# Redesigning an antibody against a tetratricopeptide repeat protein

The target was a tetratricopeptide repeat protein from Erysipelotrichaceae, or possibly one domain of it. Its site was largely helical, with exposed hydrophobic side chains bordered by acidic ones.

Target sequence: MNFDQQIYKAMILMDKGRENDAITCLKNCIEQAGENMLACARAHGILGEVYCELEDYASAKEHFEYLVEHQNTLETLYDDALSEEIENAKKNLQNMNS

Starting antibody Fv: VH: QVQLVQSGAEVKKPGSSVKVSCKASGGTFSNKAISWVRQAPGQGLEWMGGIFPIFGVINYAQKFQGRVTITADESTSTAYMELSSLRSEDTAVYYCARGMSRTLYSDLLYWGRGTLVTVSS VL: DIQMTQSPSTLSASVGDRVTITCRASEGNRFGVAWYQQKPGKAPKLLIYKATILQSGVPSRFSGSRSGTEFTLTISSLQPDDFATYYCQQHTTTSSTFGGGTKVEIK

Predicted structure:
């Protein structure tokens, strides 16, 4: 399974205004990723942003929390590949708590 | 902290080509689109095209189709824009720019300082 | 291609004025608009994205709004630092387009 292609498909669906289809695609990516935490984290990051655009902040919070809760593991496995995603998740979570 | 470092200014003759580089430092290059935007003296901003390196996706503005080639080298975190068949109206500052993690070619948060390309006989 | 019609092209204003800049997108605009500030000799700076969201570090006197395909950048009380050129930007899946720009000059 090529998770990069699935994530790109979801981004295209979002650009076409098909947010529910993009959400389904990203959730399937997470379920199929297994121990591929890079794919999971990328999908969670995008899901958080999509749910914010839909004003579903409870769902958005859940996805951003994945990135923050696993930050140390993600940095150990992938160095700085997800650093911007993690920082964005922290900023969004901080904004939701204010 | 993301920085985009561009190659230096160039002076070119009509009919030649120019290749401008854009090296990303800090953060990641791989899953972010890199856009190329130019600005002729006294004129507005023009999007030329962009690349998504990890996905192997490249798009060009219709105006530049056939003259522009955008590539990337993930191992060096460097994007390239090559413009061929140069004319005097191609005299401009050429910027590379990068958006946020989920954006395609908008919400350009990080910009290089620009590369001046002067086309004159 | 998407057309972005930005108006006015030039605007003269005084410190303290309320300034409004408008972009109209041609069709199919569901992606929102980004707004940029540019000063001479400098790269553009992102102010607003998704039509209404203020970028971190941007003063709260800047705001964005949307009505259909019409997008507005407002500076509630113009400051000396705000004399600059402003651009809107829209994109599709495969392309991007900037508005023609609005130069905000001292009256």
């Amino acid at each position: 399974m090529n998770f990069d292609q699935q994530i790109y498909k979801a981004m295209i669906l979002m650009d076409k205004g098909r947010e529910n289809d993009a959400i389904t695609c990203l959730k399937n990516c997470i379920e199929q990723a297994g121990e591929n935490m890079l794919a999971c984290a990328r999908a969670h990051g995008i899901l958080g942003e999509v749910y914010c655009e839909l004003e579903d902040y409870a769902s958005a919070k859940e996805h951003f929390e994945y990135l923050v809760e696993h930050q140390n593991t993600l940095e150990t496995l992938y160095d700085d590949a997800l650093s911007e995603e993690i920082e964005n998740a922290k900023k969004n979570l901080q904004n939701m708590n204010s | 902290q993301v920085q985009l470092v561009q190659s230096g200014a160039e002076v070119k003759k009509p009919g030649s080509s120019v290749k401008v580089s854009c090296k990303a430092s800090g953060g990641t290059f791989s899953n972010k689109a890199i856009s190329w935007v130019r600005q002729a003296p006294g004129q507005g901003l023009e999007w030329m095209g962009g690349i998504f390196p990890i996905f192997g996706v490249i798009n060009y503005a219709q105006k530049f189709q056939g003259r522009v080639t955008i590539t990337a080298d993930e191992s060096t975190s460097t994007a390239y824009m090559e413009l061929s068949s140069l004319r005097s109206e191609d005299t401009a500052v050429y910027y590379c720019a990068r958006g946020m993690s989920r954006t395609l070619y908008s919400d350009l948060l990080y910009w290089g300082r620009g590369t001046l390309v002067t086309v004159s006989s | 291609d998407i057309q972005m019609t930005q108006s006015p092209s030039t605007l003269s204003a005084s410190v303290g004025d309320r300034v409004t800049i408008t972009c109209r997108a041609s069709e199919g605009n569901r992606f929102g608009v980004a707004w940029y500030q540019q000063k001479p000799g400098k790269a553009p700076k992102l102010l607003i994205y998704k039509a209404t969201i203020l970028q971190s570090g941007v003063p709260s006197r800047f705001s964005g709004s949307r009505s259909g395909t019409e997008f507005t950048l407002t500076i509630s009380s113009l400051q000396p630092d705000d004399f600059a050129t402003y651009y809107c930007q829209q994109h599709t899946t495969t392309s991007s387009t900037f508005g023609g720009g609005t130069k905000v000059e001292i009256k």

Every structure and outcome here was computed, and none was measured experimentally. Numbering runs sequentially along each chain; antibody residues are marked heavy or light, and all others belong to the target.

In the starting model, CDR-H2 covered target D4, Y8 and M11, while CDR-H1 met R42, A81 and E85. CDR-H3 spanned the site, touching I12 and D15, I46, E49 and E53, and E84 and E85. The light chain added contacts at I12, D15, G17 and E53.

## Heavy L104N and light T93R

The first candidate paired heavy L104N with light T93R and was predicted to bind more loosely than the starting design. Both original residues had packed against I12, the leucine also against D15. No reliable pose emerged, so the cost of putting polar groups beside I12 could only be inferred.

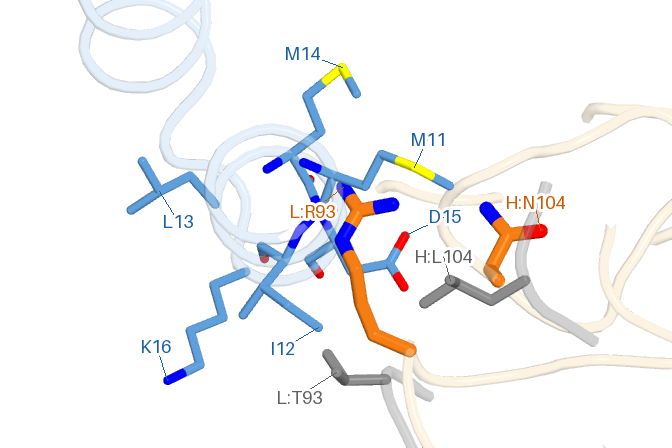
Light T93R and heavy L104N laid onto the earlier pose near target I12 and D15, with old side chains gray, new ones orange and target residues blue. Throughout, dashed lines are the polar contacts of just the one model drawn; some don't hold up in repeat predictions, and the text doesn't count them.

## Heavy Y110H and light F31Y

Modelling heavy Y110H with light F31Y suggested unchanged binding. The new tyrosine in CDR-L1 hydrogen-bonded to D15, where phenylalanine had only packed. However, the histidine left E84, and heavy R98 lost its salt bridge there as the pose shifted. Gains and losses may have cancelled, and neither swap was kept.

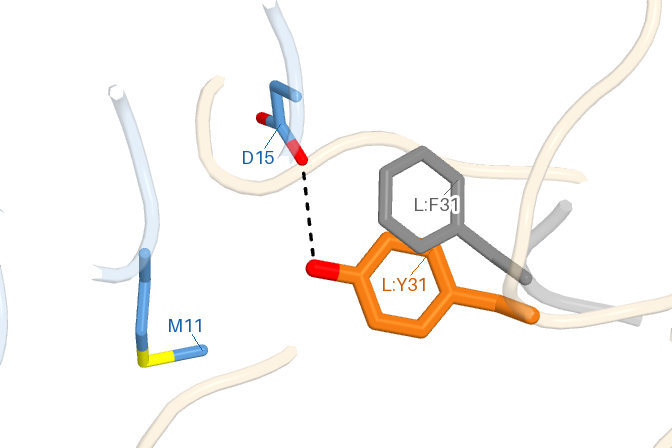
Light F31Y beside target M11 and D15, with the old binder laid onto the new pose.

## Heavy F55Q and heavy S101E

Next came heavy F55Q and heavy S101E, which left predicted binding about where it was. The glutamine lay against Q5, whereas the ring had covered D4 and Y8. The glutamate made a backbone hydrogen bond with E84 but brought its negative charge close to E85. The starting design stayed.

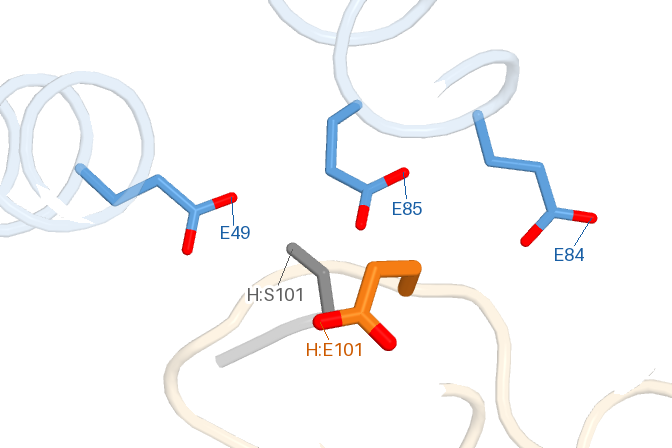
Heavy S101E with target E49, E84 and E85.

## Heavy G27L and heavy N31A

With heavy G27L and heavy N31A, computed binding came out about equal to the best design so far. The leucine, like the glycine, only grazed the target, and the alanine gave up most of the packing on R42. That CDR-H1 contact seemed dispensable here, but neither swap was adopted.

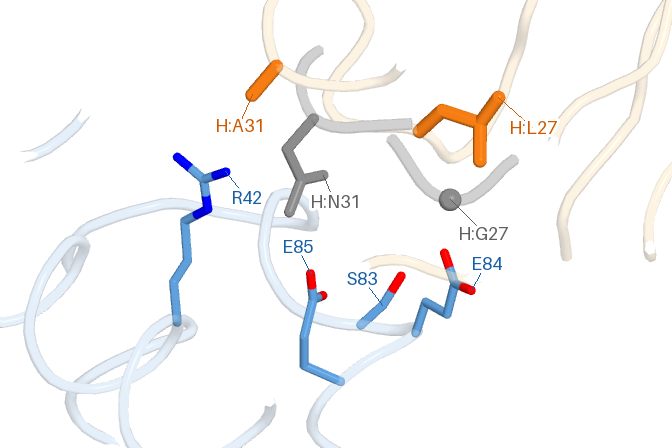
Heavy N31A and heavy G27L near target R42, S83, E84 and E85.

## Heavy T28H and heavy Y110M

In the candidate carrying heavy T28H and heavy Y110M, predicted binding was preserved. The threonine's hydrogen bond to the A81 backbone and the tyrosine's packing on E84 both disappeared. In the shifted pose, light T93 picked up Y8 and a hydrogen bond to D15, perhaps compensating. The pair was set aside.

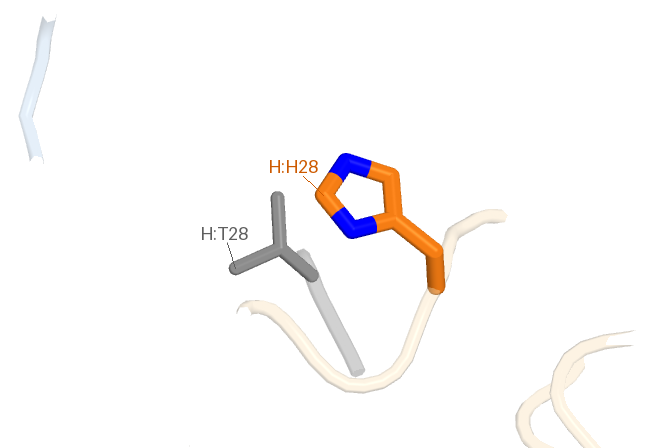
Heavy T28H, with the old binder laid onto the new pose and no target residue close enough to draw.

## Heavy F52R and light R30Q

Heavy F52R with light R30Q was expected to weaken binding. The phenylalanine in CDR-H2 had rested on Y8 and M11, and the light-chain arginine on G17. A charge plausibly suited the Y8 and M11 surface poorly, although the model found no dependable pose to show it.

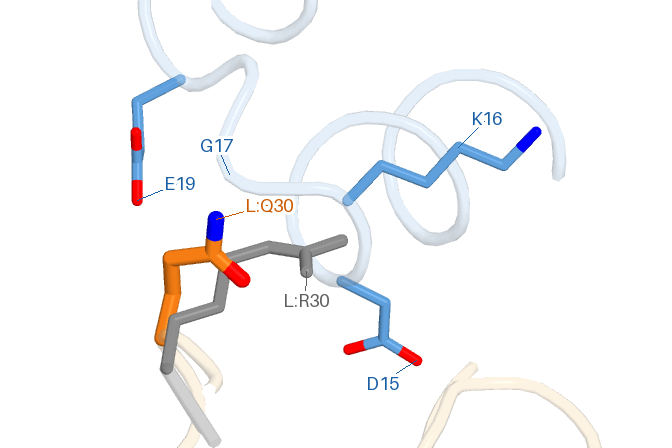
Light R30Q laid onto the earlier pose near target D15, K16, G17 and E19.

## Heavy G27L and light T92N

Heavy G27L was then paired with light T92N, giving a binder predicted to be about as tight as the best design so far. The leucine found no lasting partner. The asparagine in CDR-L3 packed against D15, which threonine had only brushed, but this was not enough to displace the starting design.

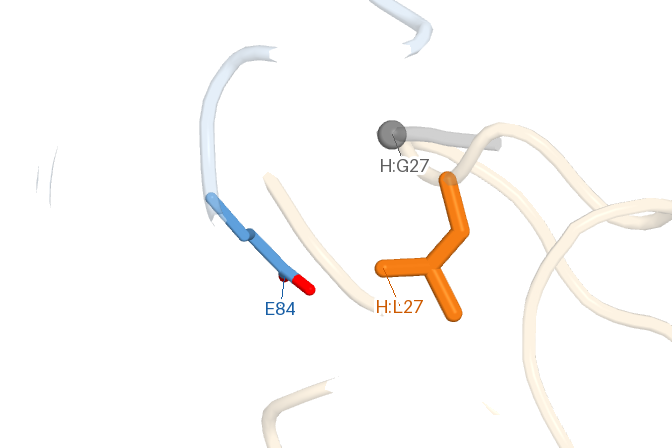
Heavy G27L near target E84, with the old binder laid onto the new pose.

## Heavy I54L and heavy R102Y

Modelling heavy I54L with heavy R102Y suggested better binding, and this became the best design so far. The leucine kept the isoleucine's contact with D4. In CDR-H3, the arginine had packed on I46 and formed salt bridges with E49 and E53; the tyrosine instead nestled among I7, R42, I46 and E85, hydrogen-bonding to R42.

As the pose shifted, light K50 gained a salt bridge to E49, while heavy K32 lost its own to E85. An aromatic ring may have filled this partly hydrophobic surface better, though the two swaps were not separated.

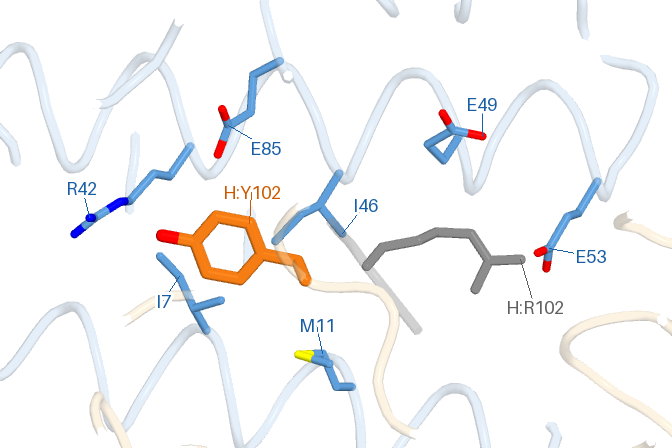
Heavy R102Y among target I7, R42, I46, E49, E53 and E85.

## Light R30Q and light F31P

On that background came light R30Q and light F31P, which greatly improved predicted binding and were both carried forward. By now the arginine had been touching M14 and G17 and forming a salt bridge with E19; the glutamine made no consistent contact. The proline retained the phenylalanine's packing on D15 but not on M14.

These local losses did not explain the gain. Possibly a less bulky, stiffer CDR-L1 let the heavy chain settle better: in the new pose, heavy F52 packed on Y8, heavy F55 reached Q5, and heavy S101 made a backbone hydrogen bond with R42. Heavy Y102 now hydrogen-bonded to E49 instead of R42.

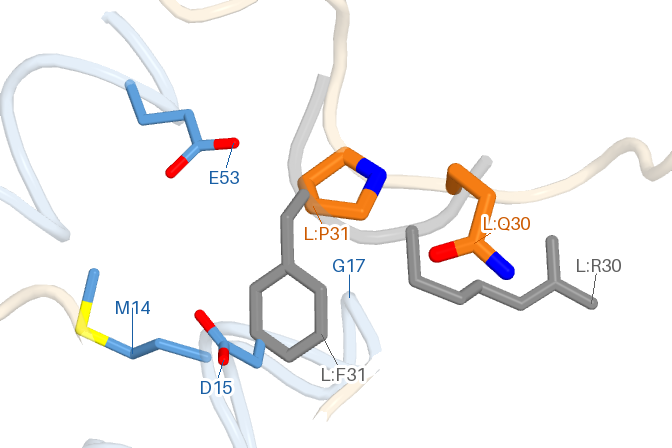
Light R30Q and light F31P near target M14, D15 and G17, with the old binder laid onto the new pose.

## Heavy F52Y and heavy Y110K

With heavy F52Y and heavy Y110K, computed binding came out far weaker than for the best design so far. The new tyrosine still covered Y8 and M11, but the lysine scarcely reached E84, where heavy Y110 had both packed and hydrogen-bonded. Earlier replacements of heavy Y110 had been tolerated before that bond formed, so it may have mattered more in this pose. The added hydroxyl at heavy 52 could also have contributed.

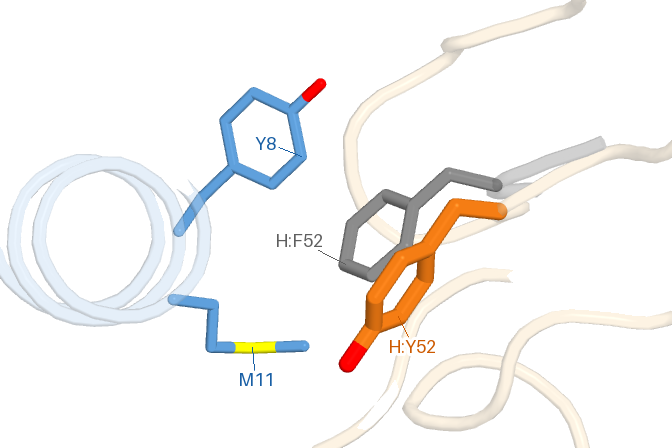
Heavy F52Y against target Y8 and M11.

## Heavy G99V and heavy L104I

In the candidate with heavy G99V and heavy L104I, the modelled interaction was greatly weakened. Leucine had packed on M11, I12 and D15, and isoleucine let go of I12. Neither residue at heavy 99 held the target, but heavy S101 lost contacts with R42 and E85, suggesting that the β-branched side chains disturbed CDR-H3.

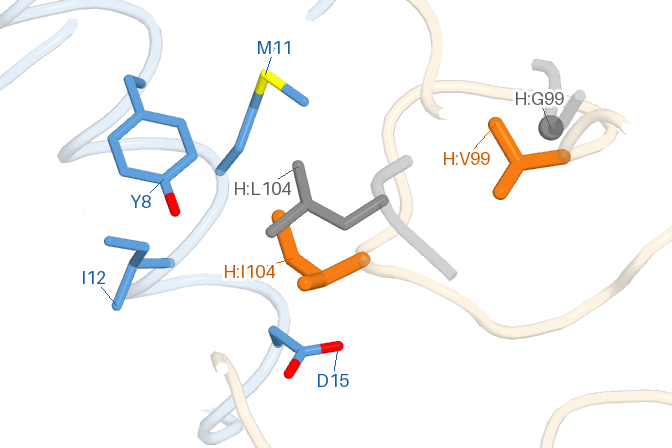
Heavy L104I and heavy G99V with target Y8, M11, I12 and D15.

## Heavy L104I and light I53T

Heavy L104I with light I53T was expected to weaken binding severely. The isoleucine at heavy 104 sat on M11 and M14, away from I12 and D15, and the pose moved. Light 53 in CDR-L2 had no stable contact before or after, which made the leucine swap the likelier cause without proving it.

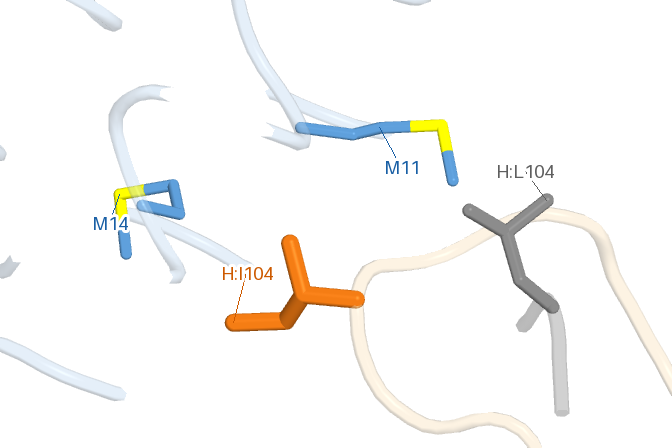
Heavy L104I beside target M11 and M14, with the old binder laid onto the new pose.

## Heavy G27Y and heavy L104V

Heavy G27Y was evaluated with heavy L104V, and the result was a far looser predicted binder than the best design so far. The tyrosine found nothing to hold. The shorter valine traded I12 and D15 for M14, and heavy F52 slipped off Y8, consistent with leucine's reach helping to set the pose.

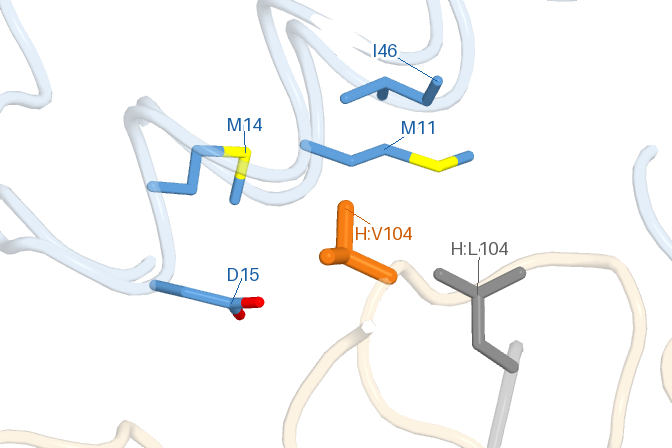
Heavy L104V near target M11, M14, D15 and I46, with the old binder laid onto the new pose.

## Heavy F52M and light S56E

Modelling heavy F52M with light S56E suggested poorer binding. Methionine only skimmed Y8 and lost M11, so a flexible hydrophobic chain seemed an imperfect substitute for the ring. The glutamate made no salt bridge with K91, which the serine had brushed. Heavy K32 gained one with E84 in the shifted pose, apparently too little compensation.

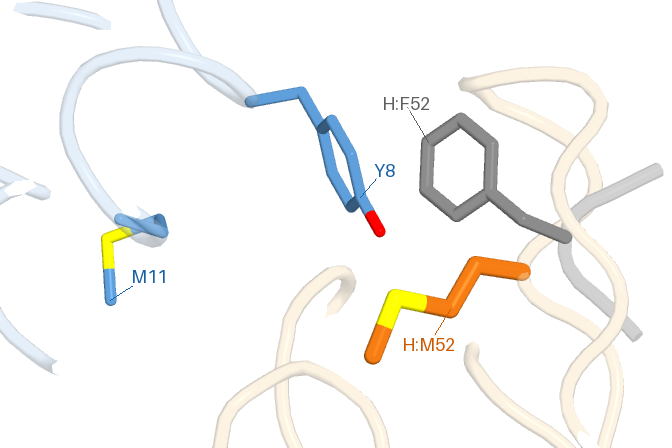
Heavy F52M beside target Y8 and M11.

## Heavy F52E and heavy L104Q

Then came heavy F52E and heavy L104Q, which sharply worsened predicted binding. The glutamate abandoned Y8 and M11, while the glutamine made only glancing contact with M11, M14 and E53. Two hydrophobic contacts had become polar at once, and the added negative charge was probably unwelcome at an already acidic site.

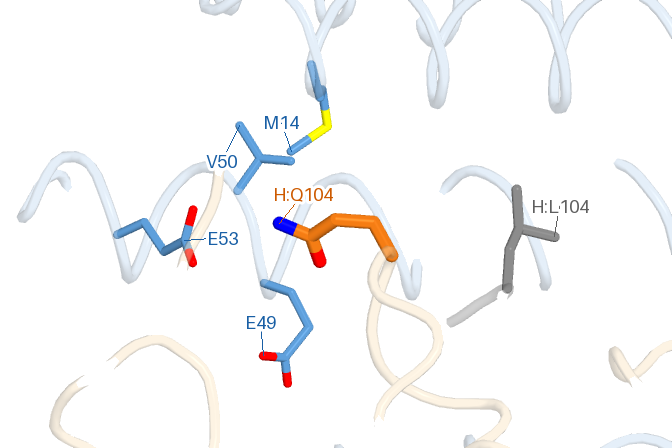
Heavy L104Q near target M14, E49, V50 and E53, with the old binder laid onto the new pose.

## Heavy F52V and heavy Y102L

With heavy F52V and heavy Y102L, computed binding came out much weaker than for the best design so far. Valine no longer reached Y8 or M11. Leucine packed on R42 and I46 but could not replace the tyrosine's hydrogen bond to E49, and heavy Y110 came away from E84. Losing either ring could have been responsible.

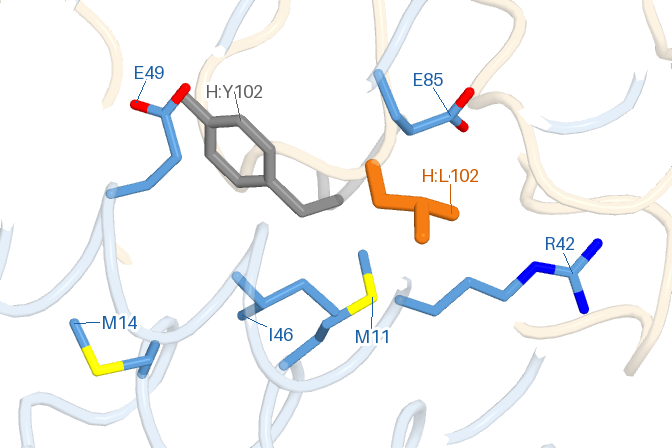
Heavy Y102L among target M11, R42, I46, E49 and E85.

## Heavy I54L and R102Y with light R30Q and F31P

The best design overall carried heavy I54L, heavy R102Y, light R30Q and light F31P. It was predicted to bind far better than the starting antibody, and its interface was modelled with confidence.

Final sequence: VH: QVQLVQSGAEVKKPGSSVKVSCKASGGTFSNKAISWVRQAPGQGLEWMGGIFPLFGVINYAQKFQGRVTITADESTSTAYMELSSLRSEDTAVYYCARGMSYTLYSDLLYWGRGTLVTVSS VL: DIQMTQSPSTLSASVGDRVTITCRASEGNQPGVAWYQQKPGKAPKLLIYKATILQSGVPSRFSGSRSGTEFTLTISSLQPDDFATYYCQQHTTTSSTFGGGTKVEIK

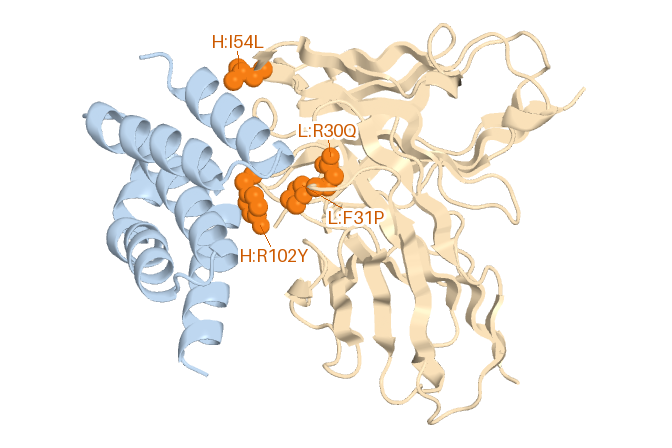
The whole final complex, with the target pale blue, the binder pale orange and side chains that differ from the start as orange spheres.

The predictions favored closely fitted hydrophobic side chains over target Y8, M11 and I12: phenylalanine at heavy 52 and leucine at heavy 104. Every candidate that changed either fared worse, although each carried a second swap. They also favored tyrosines at heavy 102 and heavy 110, which combined packing with hydrogen bonds to E49 and E84, and the compact pairing of light Q30 and light P31, with the proline against D15. Around this core, heavy L54 and heavy F55 covered D4, while heavy K32, heavy R98 and light K50 supplied positive charges for E85, E84 and E53, respectively.

The models argued against polar, charged or smaller residues at heavy 52 and heavy 104, and against even isoleucine in place of that leucine. Extra bulk at heavy 27 brought no evident benefit. Despite the site's acidity, both improvements removed an arginine that had made a salt bridge, so the predictions appeared to favor a well-seated shape over as many charge pairs as possible.